Student: The target, a DUF1918 domain-containing protein from Streptomyces, poses a mixed problem. Greasy side chains sit close to acids and bases, so an antibody must cover the first without leaving the second unanswered. Target sequence: MSIEIGTRVRFTRGHSRAGQVGIVDDVDAFDDNSPYRVVDDEGEFLGWTGDVEPVTSASSDQHREALVTRAKELLAGTPHTVADIIAMANFLAGGDA
The starting Fv, VH and then VL: VH: EVQLQQPGPVLVKPGASVRMSCKASGYTFTDYFMNWVKQSHGKSLEWIGIIDPEDGHHKYNQKFKGKATLTVDTSSSTAYMELNSLTSEDSAVYYCTRMNTRLGLSSSWDYWGQGTSVTVSS VL: DVVLTQTPLSLPVNIGDQASISCKSTKSLLSIFGKNYLDWYLQKPGQSPQLLIYLASNRYSGVPDRFSGSGSGTDFTLKISRVEAEDLGVYYCFQDLRGYTFGSGTKLEIK

Predicted complex (target, then binder):
Amino acid sequence: MSIEIGTRVRFTRGHSRAGQVGIVDDVDAFDDNSPYRVVDDEGEFLGWTGDVEPVTSASSDQHREALVTRAKELLAGTPHTVADIIAMANFLAGGDA
Amino acid sequence: EVQLQQPGPVLVKPGASVRMSCKASGYTFTDYFMNWVKQSHGKSLEWIGIIDPEDGHHKYNQKFKGKATLTVDTSSSTAYMELNSLTSEDSAVYYCTRMNTRLGLSSSWDYWGQGTSVTVSS
Amino acid sequence: DVVLTQTPLSLPVNIGDQASISCKSTKSLLSIFGKNYLDWYLQKPGQSPQLLIYLASNRYSGVPDRFSGSGSGTDFTLKISRVEAEDLGVYYCFQDLRGYTFGSGTKLEIK
């Protein structure tokens, strides 16, 4: 099953970053071994790998899903991409003041 | 001072293999990804692959899968690339280059070796 | 697959001229973090490439301020305000968001 751009992931056992959390920001569907480009929460490159899984924490997933939903609502009625939705969601997460 | 030391020119026969080194100094070897790049004479640059020296995790350009093998030896701070089944199309200069992920969240390649010229002669 | 198309392929100039090099990408290089993953490298004759500009517009350490990068998305430009003899060589744009791709190169030559 392919992991989508914008998904929060955790490095699995066997990776040097095992347990570390990141975000998939690109996918190379033709690379069986290292399909996912992973960055940290600030956008710093962590590596290309297949050794990640979606974050299973329900509270973290629920919060990010809520931000994505709100970002979709704010962009509704305008031309936009998935990348625009994620950028808006990240703005909402950092701009609570 | 950061340096990536590569061996001088090599001459090899068709069908053989060559393994070239890239010895890093002046920084913590395992903190930075290493890339390999091919430049055929008078041509542009082609990315071959990337390796994480921390655990040997790697990704290849699809064009070079089966041709190139990337490895590291952390005890000697040395990255290696092996090219197999050499043909005249493999004659090129091969560079190793360091990825710097600490330049304002970039992943730019800030230090390059001087290149190893490989000539495959019949 | 990202293709970077540079124009011109050859750029003859006199010392002191302004030079401008275009790089066009077949896909947007703007990341979900709002950054353009487009670099410029110079390969001087007989040398390995050296980093000039990263993230479209930031000068790497030690690069003179006569070099400037601009652009976003798919269209990028490198400008040299006053060309000097040490600027001779081949300029490559490079993208590192969708894999790793170099442009075809632009040779800067002194007339």
What should I keep in mind as we change it?

Tutor: The site centers on target Phe45, Leu46 and Trp48, with acids such as Asp26, Asp28 and Glu44 around them and a base, Arg37, to one side. Residues are numbered straight along each chain. The structures are modelled, and every effect on binding comes from a computed judgement of the interface, not a laboratory measurement. Each candidate adds one mutation to the working design, which is replaced only when the candidate is predicted to be better.

Student: Start with CDR-H1. What does VH Phe33 to Leu do?

Tutor: It is predicted to impair binding severely, so the working design stays as it was. VH Phe33 packs against target Phe45, Leu46 and Gly47. With Leu there, the model no longer settles on a dependable placement, so its contacts can't be read. A likely reason is that Leu lacks the flat aromatic ring that covers this greasy patch.

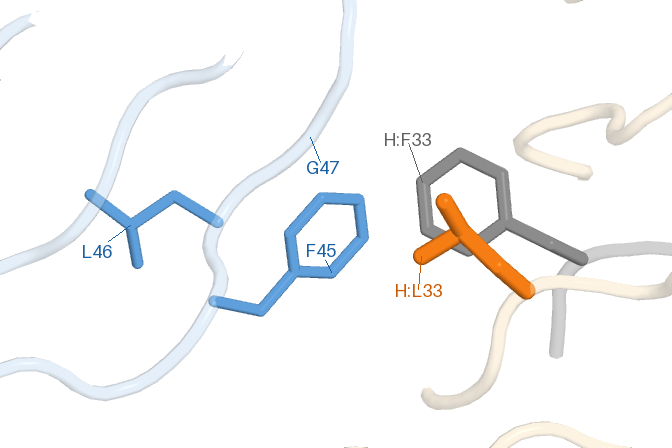
VH Phe33 to Leu near target Phe45, Leu46 and Gly47, with the old side chain in gray, the new one in orange and the target's residues in blue. Here and below, any dashes link polar atoms that lie close in one sampled model; the text counts only contacts that most of the models share.

Student: In CDR-H2, what about VH Asp52 to Glu, which keeps the charge but lengthens the side chain?

Tutor: The calculation sees practically no change in binding, and the mutation is not kept. VH Asp52 makes only slight contact with target Ser16, whereas Glu forms a salt bridge with target Arg17. The contacts don't show why that new bridge brings no predicted benefit.

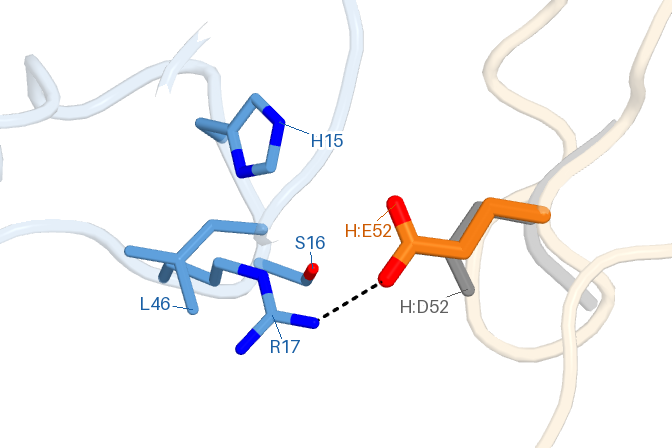
VH Asp52 to Glu, with target His15, Ser16, Arg17 and Leu46.

Student: Now CDR-H3: VH Leu105 to Ile, the same atoms in a different branching.

Tutor: Predicted binding stays about level, and the working design is unchanged. Leu105 packs on target Glu44, and Ile touches it only lightly. Elsewhere, VL Arg98 gains a hydrogen bond to the backbone of target Asp25. The small loss and the small gain may offset each other.

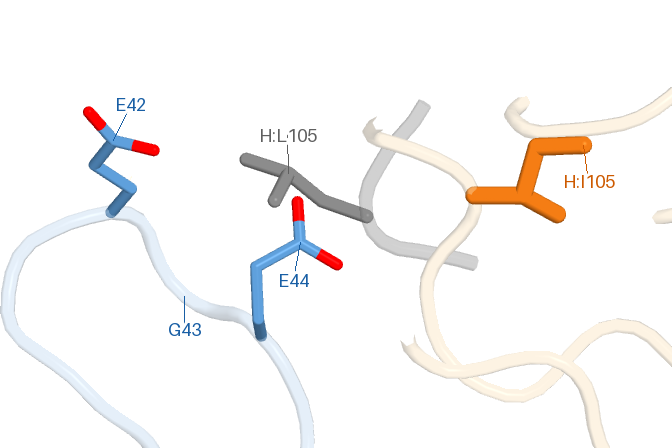
VH Leu105 to Ile, with target Glu42, Gly43 and Glu44.

Student: Over to the light chain. How does VL Phe33 to Leu, in CDR-L1, fare?

Tutor: This one is favored by the calculation, and it joins the working design. VL Phe33 packs on target Val39, Glu42 and Gly43. Leu makes only light contacts there, reaching target Ile23 and Asp40 as well. Meanwhile VH His57 gains hydrogen bonds to target Ser34 and to the backbone of Trp48, and VH Ser107 now packs on Phe45. Perhaps the smaller side chain lets the heavy chain sit better, though the contacts can't prove it.

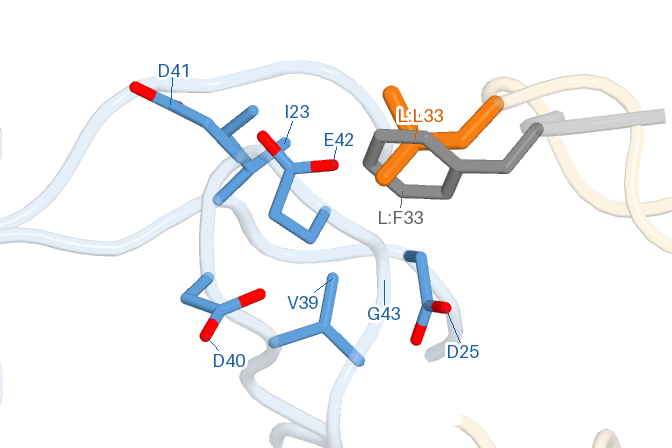
VL Phe33 to Leu, with target Ile23, Val39, Asp40, Glu42 and Gly43 among the residues drawn.

Student: With VL Leu33 in place, consider VH His57 to Glu in CDR-H2.

Tutor: It is predicted to boost binding, so it too is carried forward. His57 hydrogen-bonds to target Ser34 and to the backbone of Trp48. Glu gives those up for hydrogen bonds to target His15 and Thr49, and it packs on Thr49. There is a cost, since it lies near target Asp51, which has the same charge. VH Thr101 also gains a hydrogen bond to Glu44, while VH Asp55 loses one to the backbone of Ser16. Glu probably suits these polar neighbors well enough to outweigh the repulsion.

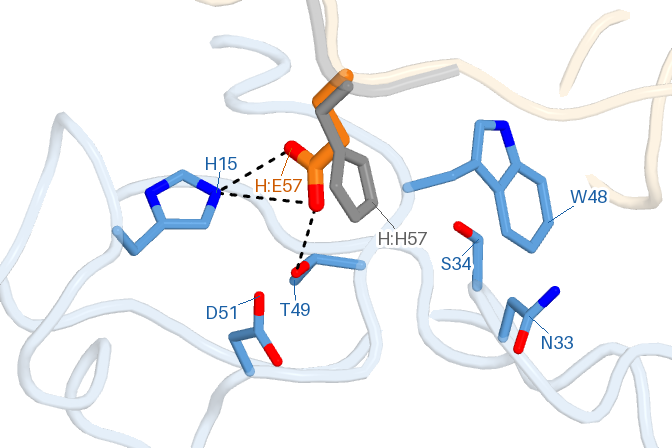
VH His57 to Glu, with target His15, Ser34, Trp48, Thr49 and Asp51 among the residues drawn.

Student: And VH Ile50 to Val, also in CDR-H2? It trims a single carbon.

Tutor: Binding is predicted to diminish greatly, and Ile50 stays. Ile packs on target Phe45, but Val keeps no steady contact with the target. The shorter side chain may simply fail to fill the space beside that ring, although so large a drop is more than one lost contact readily explains.

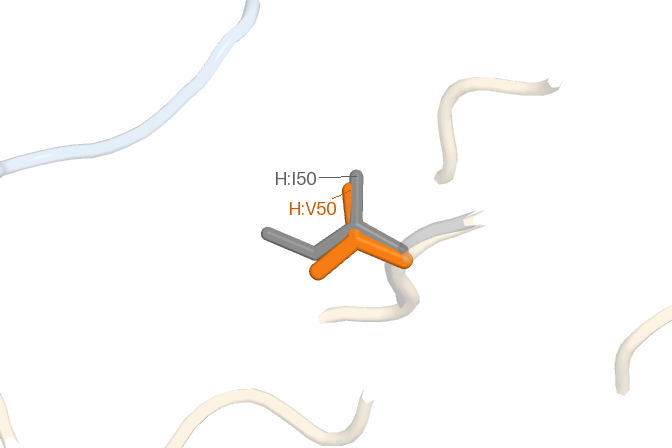
VH Ile50 to Val, with the old binder laid onto the new pose and no target residue close enough to be drawn.

Student: Next, VH Thr101 to Leu in CDR-H3, polar to greasy.

Tutor: The calculation strongly disfavors it, and the working design keeps Thr. Thr101 hydrogen-bonds to target Glu44 and packs on both Glu44 and Phe45. Leu only grazes those two residues. Being nonpolar, its side chain cannot replace the hydrogen bond to the acid.

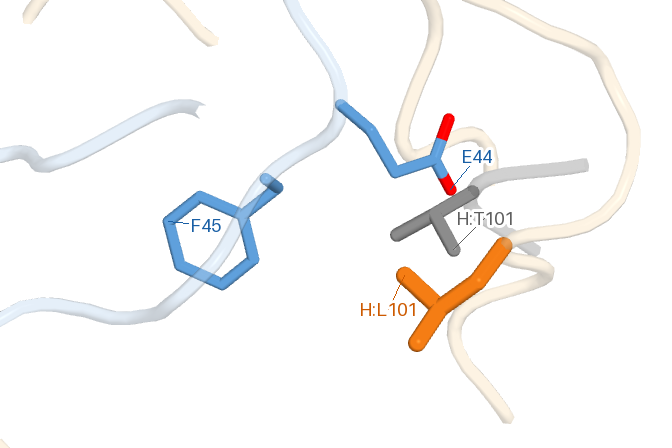
VH Thr101 to Leu, with target Glu44 and Phe45.

Student: Back to VH position 57. What if Glu57 becomes Leu?

Tutor: That is predicted to impair binding, so Glu57 remains. Its hydrogen bonds to target His15 and Thr49 vanish, leaving Leu in slight contact with His15. VH His58 loses its backbone hydrogen bond to Ser34, and VH Thr101 loses its bond to Glu44, though the backbone of VH Gly104 gains one to Glu44. A greasy side chain seems a poor match for polar neighbors, even with the repulsion from Asp51 gone.

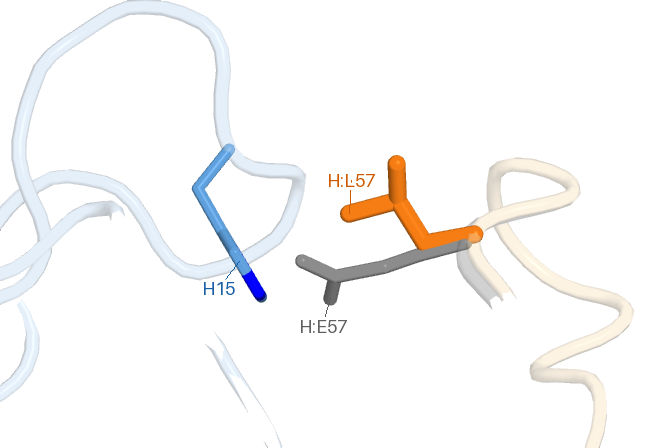
VH Glu57 to Leu beside target His15, with the old binder laid onto the new pose.

Student: In CDR-L1, VL Tyr37 to Asp would place an acid near target Arg37. Does the opposite charge matter?

Tutor: Predicted binding falls sharply, and the mutation is dropped. VL Tyr37 packs on target Arg37, whereas Asp finds no steady contact with the target at all, so no salt bridge appears. VL Leu97 stops packing on Arg37 too. The broad aromatic side chain probably matters more here than an opposite charge that isn't engaged.

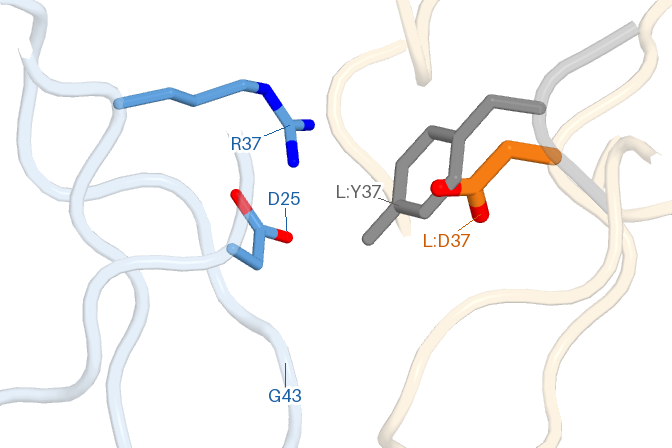
VL Tyr37 to Asp, with target Asp25, Arg37 and Gly43.

Student: What about that neighbor itself, VL Leu97 to Val in CDR-L3?

Tutor: It is disfavored by the calculation, and Leu97 is kept. Leu packs on target Asp26 and Arg37. Val loses that packing, though its backbone gains a hydrogen bond to Arg37. VH Ser107 and VL Tyr37 also lose their contacts with Arg37, and VL Arg98 no longer packs on Asp26. The smaller side chain may not hold this cluster together.

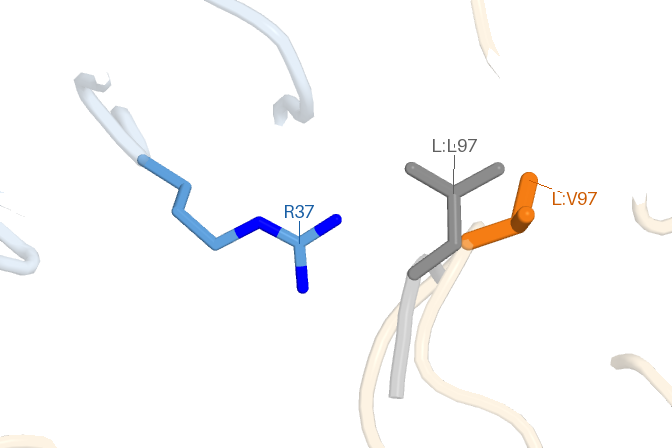
VL Leu97 to Val beside target Arg37, with the old binder laid onto the new pose.

Student: One residue earlier in CDR-L3, try VL Asp96 to Trp.

Tutor: Binding is predicted to diminish, so Asp96 stays. Asp touches target Arg37 lightly. Trp's backbone hydrogen-bonds to Arg37, as does that of VL Leu97, and VL Arg98 bonds to the backbone of Asp25. Against those gains, VL Arg98 now lies near the like-charged Arg37. VH Lys59, Thr101 and Ser107 lose hydrogen bonds to the backbone of Ser34, to Glu44 and to Arg37. Removing a negative charge beside Arg37 is one plausible reason for the decline.

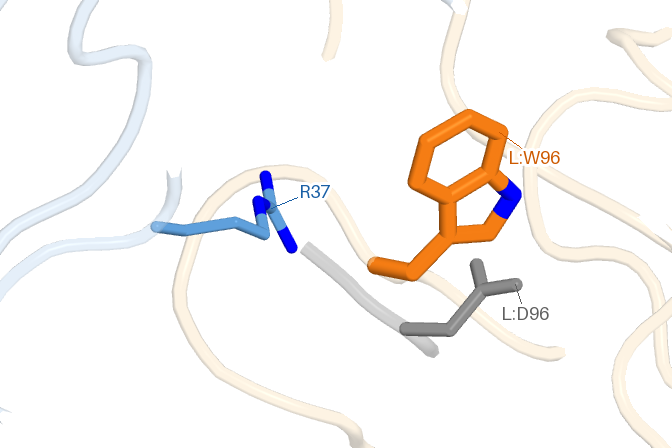
VL Asp96 to Trp beside target Arg37.

Student: On the heavy chain, how about VH Met99 to Glu in CDR-H3?

Tutor: It is predicted to impair binding badly, and Met99 remains. Both side chains pack on target Phe45, so contact alone doesn't separate them. On the light chain, Leu97 stops packing on Arg37 and Arg98 on Asp26. The likely trouble is a charged group pressed against a greasy ring.

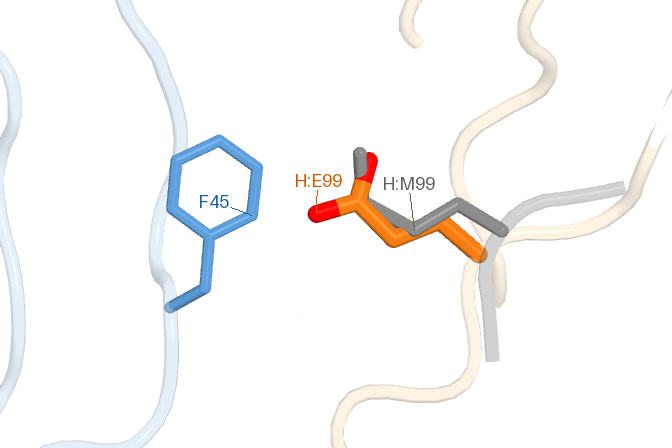
VH Met99 to Glu beside target Phe45.

Student: Let's revisit CDR-L1, with VL Leu33 to Tyr.

Tutor: The calculation disfavors this, and Leu33 is retained. Tyr packs on target Glu42 and Gly43, more firmly than Leu touches its surroundings, and the backbone of VL Leu97 gains a hydrogen bond to Arg37. However, VH Lys59 and Ser107 lose hydrogen bonds to the backbone of Ser34 and to Arg37, and VL Ile32 no longer packs on Ile5. As with the original Phe33, more contact at this position doesn't mean better predicted binding. A large ring may be too bulky here.

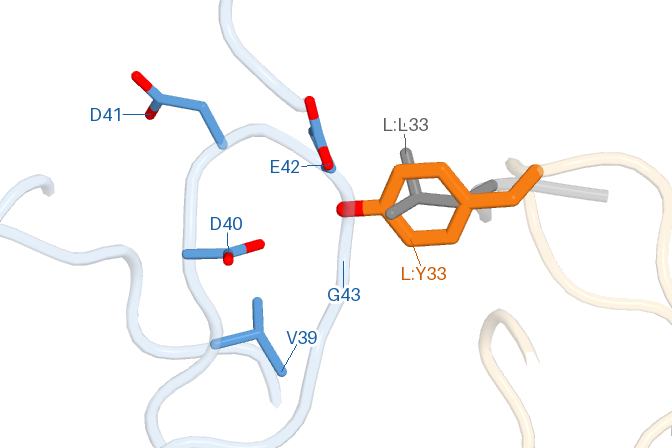
VL Leu33 to Tyr, with target Val39, Glu42 and Gly43 among the residues drawn and the old binder laid onto the new pose.

Student: And VH Thr101 to Pro, back in CDR-H3?

Tutor: It is predicted to impair binding, though less drastically than Leu did at this position. The hydrogen bond to target Glu44 and the packing on Phe45 both go, leaving only slight contact with Glu44. Pro's side chain, like Leu's, has no polar group to offer the acid. Thr101 stays.

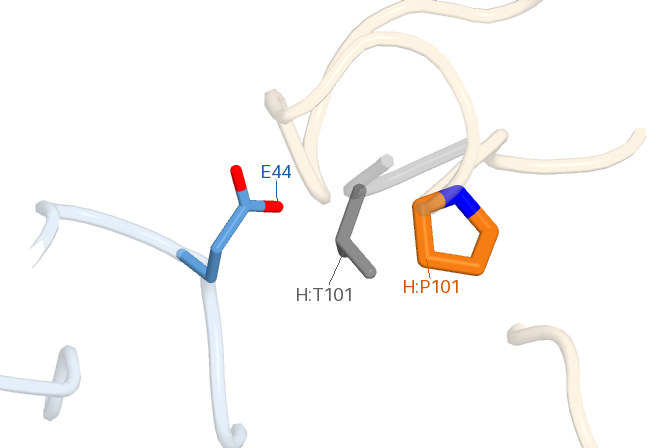
VH Thr101 to Pro beside target Glu44, with the old binder laid onto the new pose.

Student: VL Arg98 in CDR-L3 faces an acid. What follows from Arg98 to His?

Tutor: It is predicted to improve binding, and it enters the working design. Arg98 packs on target Asp26 and forms a salt bridge with it. His keeps the packing and replaces the bridge with a hydrogen bond. His is smaller yet still polar enough to pair with the acid, but the contacts don't make clear why it should come out ahead.

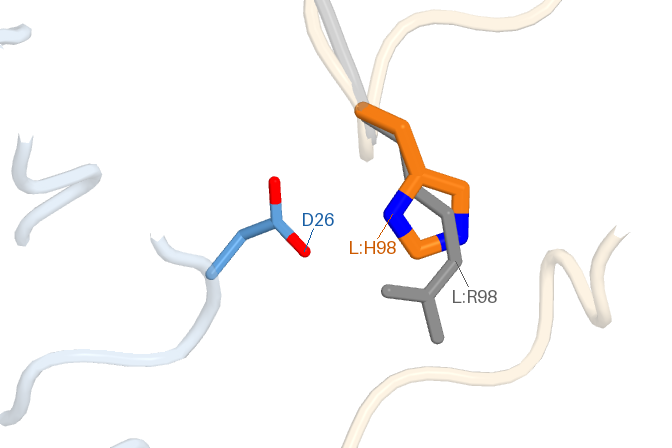
VL Arg98 to His beside target Asp26, with the old binder laid onto the new pose.

Student: Its neighbor VL Gly99 has no side chain. What if Gly99 becomes Phe?

Tutor: The predicted loss of binding is large, and Gly99 is kept. Gly only brushes target Asp26 and Trp48, while Phe packs on Asp28 and Trp48. Yet VL His98 stops packing on Asp26, and VH Gln62 loses its hydrogen bond to the backbone of Phe30. The added bulk probably pushes neighboring contacts out of place.

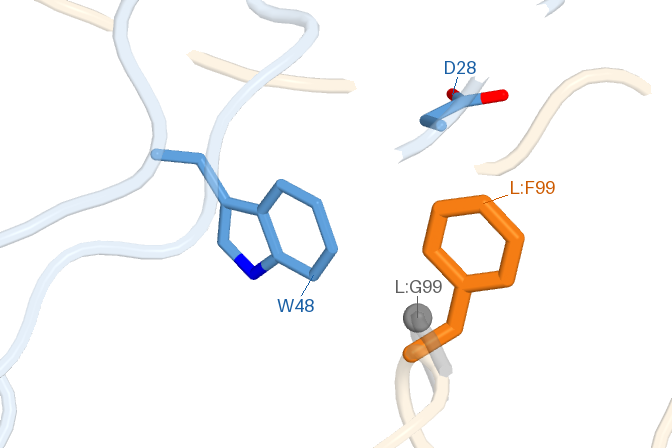
VL Gly99 to Phe, with target Asp28 and Trp48.

Student: VH Leu105 to Met in CDR-H3 would be a longer, more flexible greasy side chain.

Tutor: Predicted binding hardly moves, and Leu105 stays. Its packing on target Glu44 weakens to a light touch, just as with Ile. This position seems tolerant of nonpolar side chains of similar size.

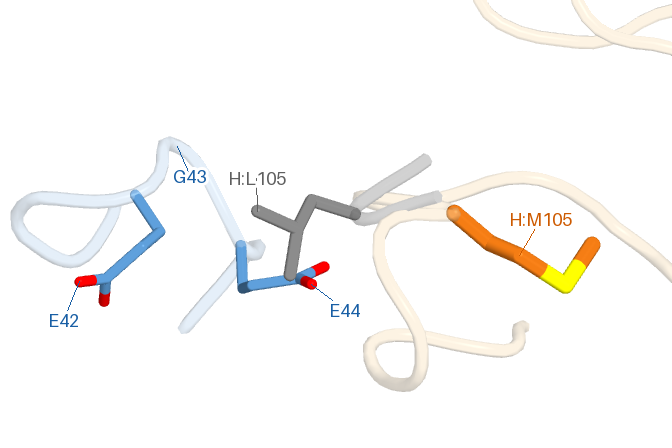
VH Leu105 to Met, with target Glu42, Gly43 and Glu44.

Student: And VH Glu54 to Leu in CDR-H2?

Tutor: The calculation finds no real difference, so the working design is unaltered. Glu54 has only slight contact with target Ser16, and Leu packs on it. Covering a small polar residue with a greasy side chain perhaps gains little.

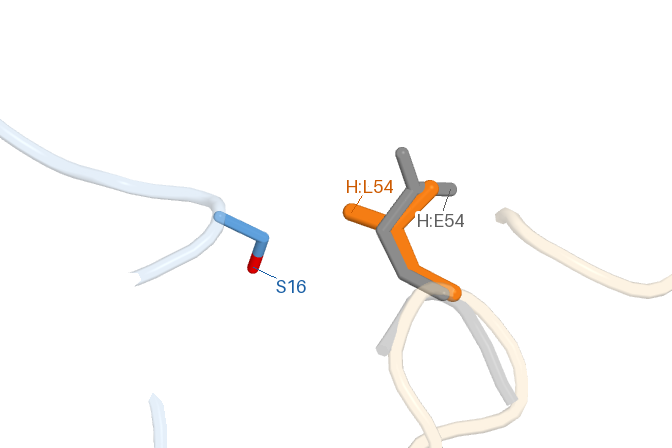
VH Glu54 to Leu beside target Ser16.

Student: Taking all of these together, which design comes out best?

Tutor: The best is the working design carrying VL Phe33 to Leu, VH His57 to Glu and VL Arg98 to His. It is predicted to bind far better than the start, with a confidently modelled interface. The final sequences, VH and then VL: VH: EVQLQQPGPVLVKPGASVRMSCKASGYTFTDYFMNWVKQSHGKSLEWIGIIDPEDGEHKYNQKFKGKATLTVDTSSSTAYMELNSLTSEDSAVYYCTRMNTRLGLSSSWDYWGQGTSVTVSS VL: DVVLTQTPLSLPVNIGDQASISCKSTKSLLSILGKNYLDWYLQKPGQSPQLLIYLASNRYSGVPDRFSGSGSGTDFTLKISRVEAEDLGVYYCFQDLHGYTFGSGTKLEIK

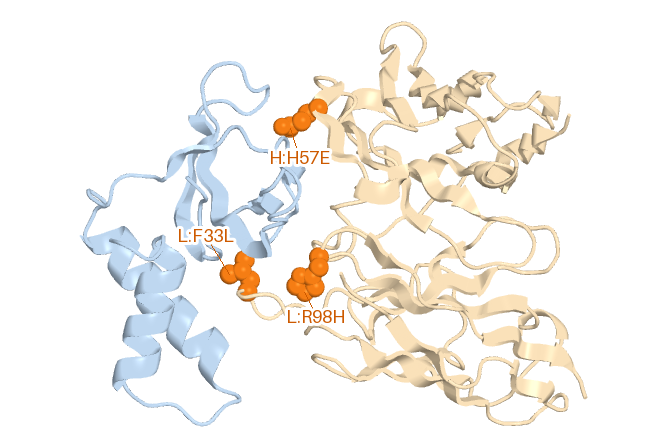
The whole final complex, with the target in pale blue, the binder in pale orange and the side chains that differ from the start as orange spheres.

Student: So what does this target want from a binder?

Tutor: The predictions favor a greasy heavy-chain core over target Phe45: aromatic Phe at VH 33, Ile at 50 and Met at 99. Trimming the first two or putting a charge at the third is predicted to cost a great deal. Beside that core, VH 101 should keep a small polar side chain that can hydrogen-bond to Glu44, as Thr does and Leu and Pro cannot. VH 57 favors Glu, which serves His15 and Thr49, over His, and both over a switch to greasy Leu at the point where that was tried.

On the light chain, Tyr37 and Leu97 pack on Arg37 and are best left whole, and Asp96 is better than Trp beside that base. At VL 98, a polar side chain should meet Asp26, with His preferred to Arg for reasons that remain unclear. VL 33 prefers Leu to either aromatic ring tried, and VL 99 is best kept as Gly. VH 52, 54 and 105 tolerated the changes tried, so they offer freedom but little predicted gain.

The things to avoid are a charge against Phe45, a greasy side chain where a hydrogen bond is needed, and bulk in the tight light-chain positions. Extra contacts alone are no guide, because several candidates gained some and were still predicted to bind worse. All of this remains a set of predictions until someone measures binding.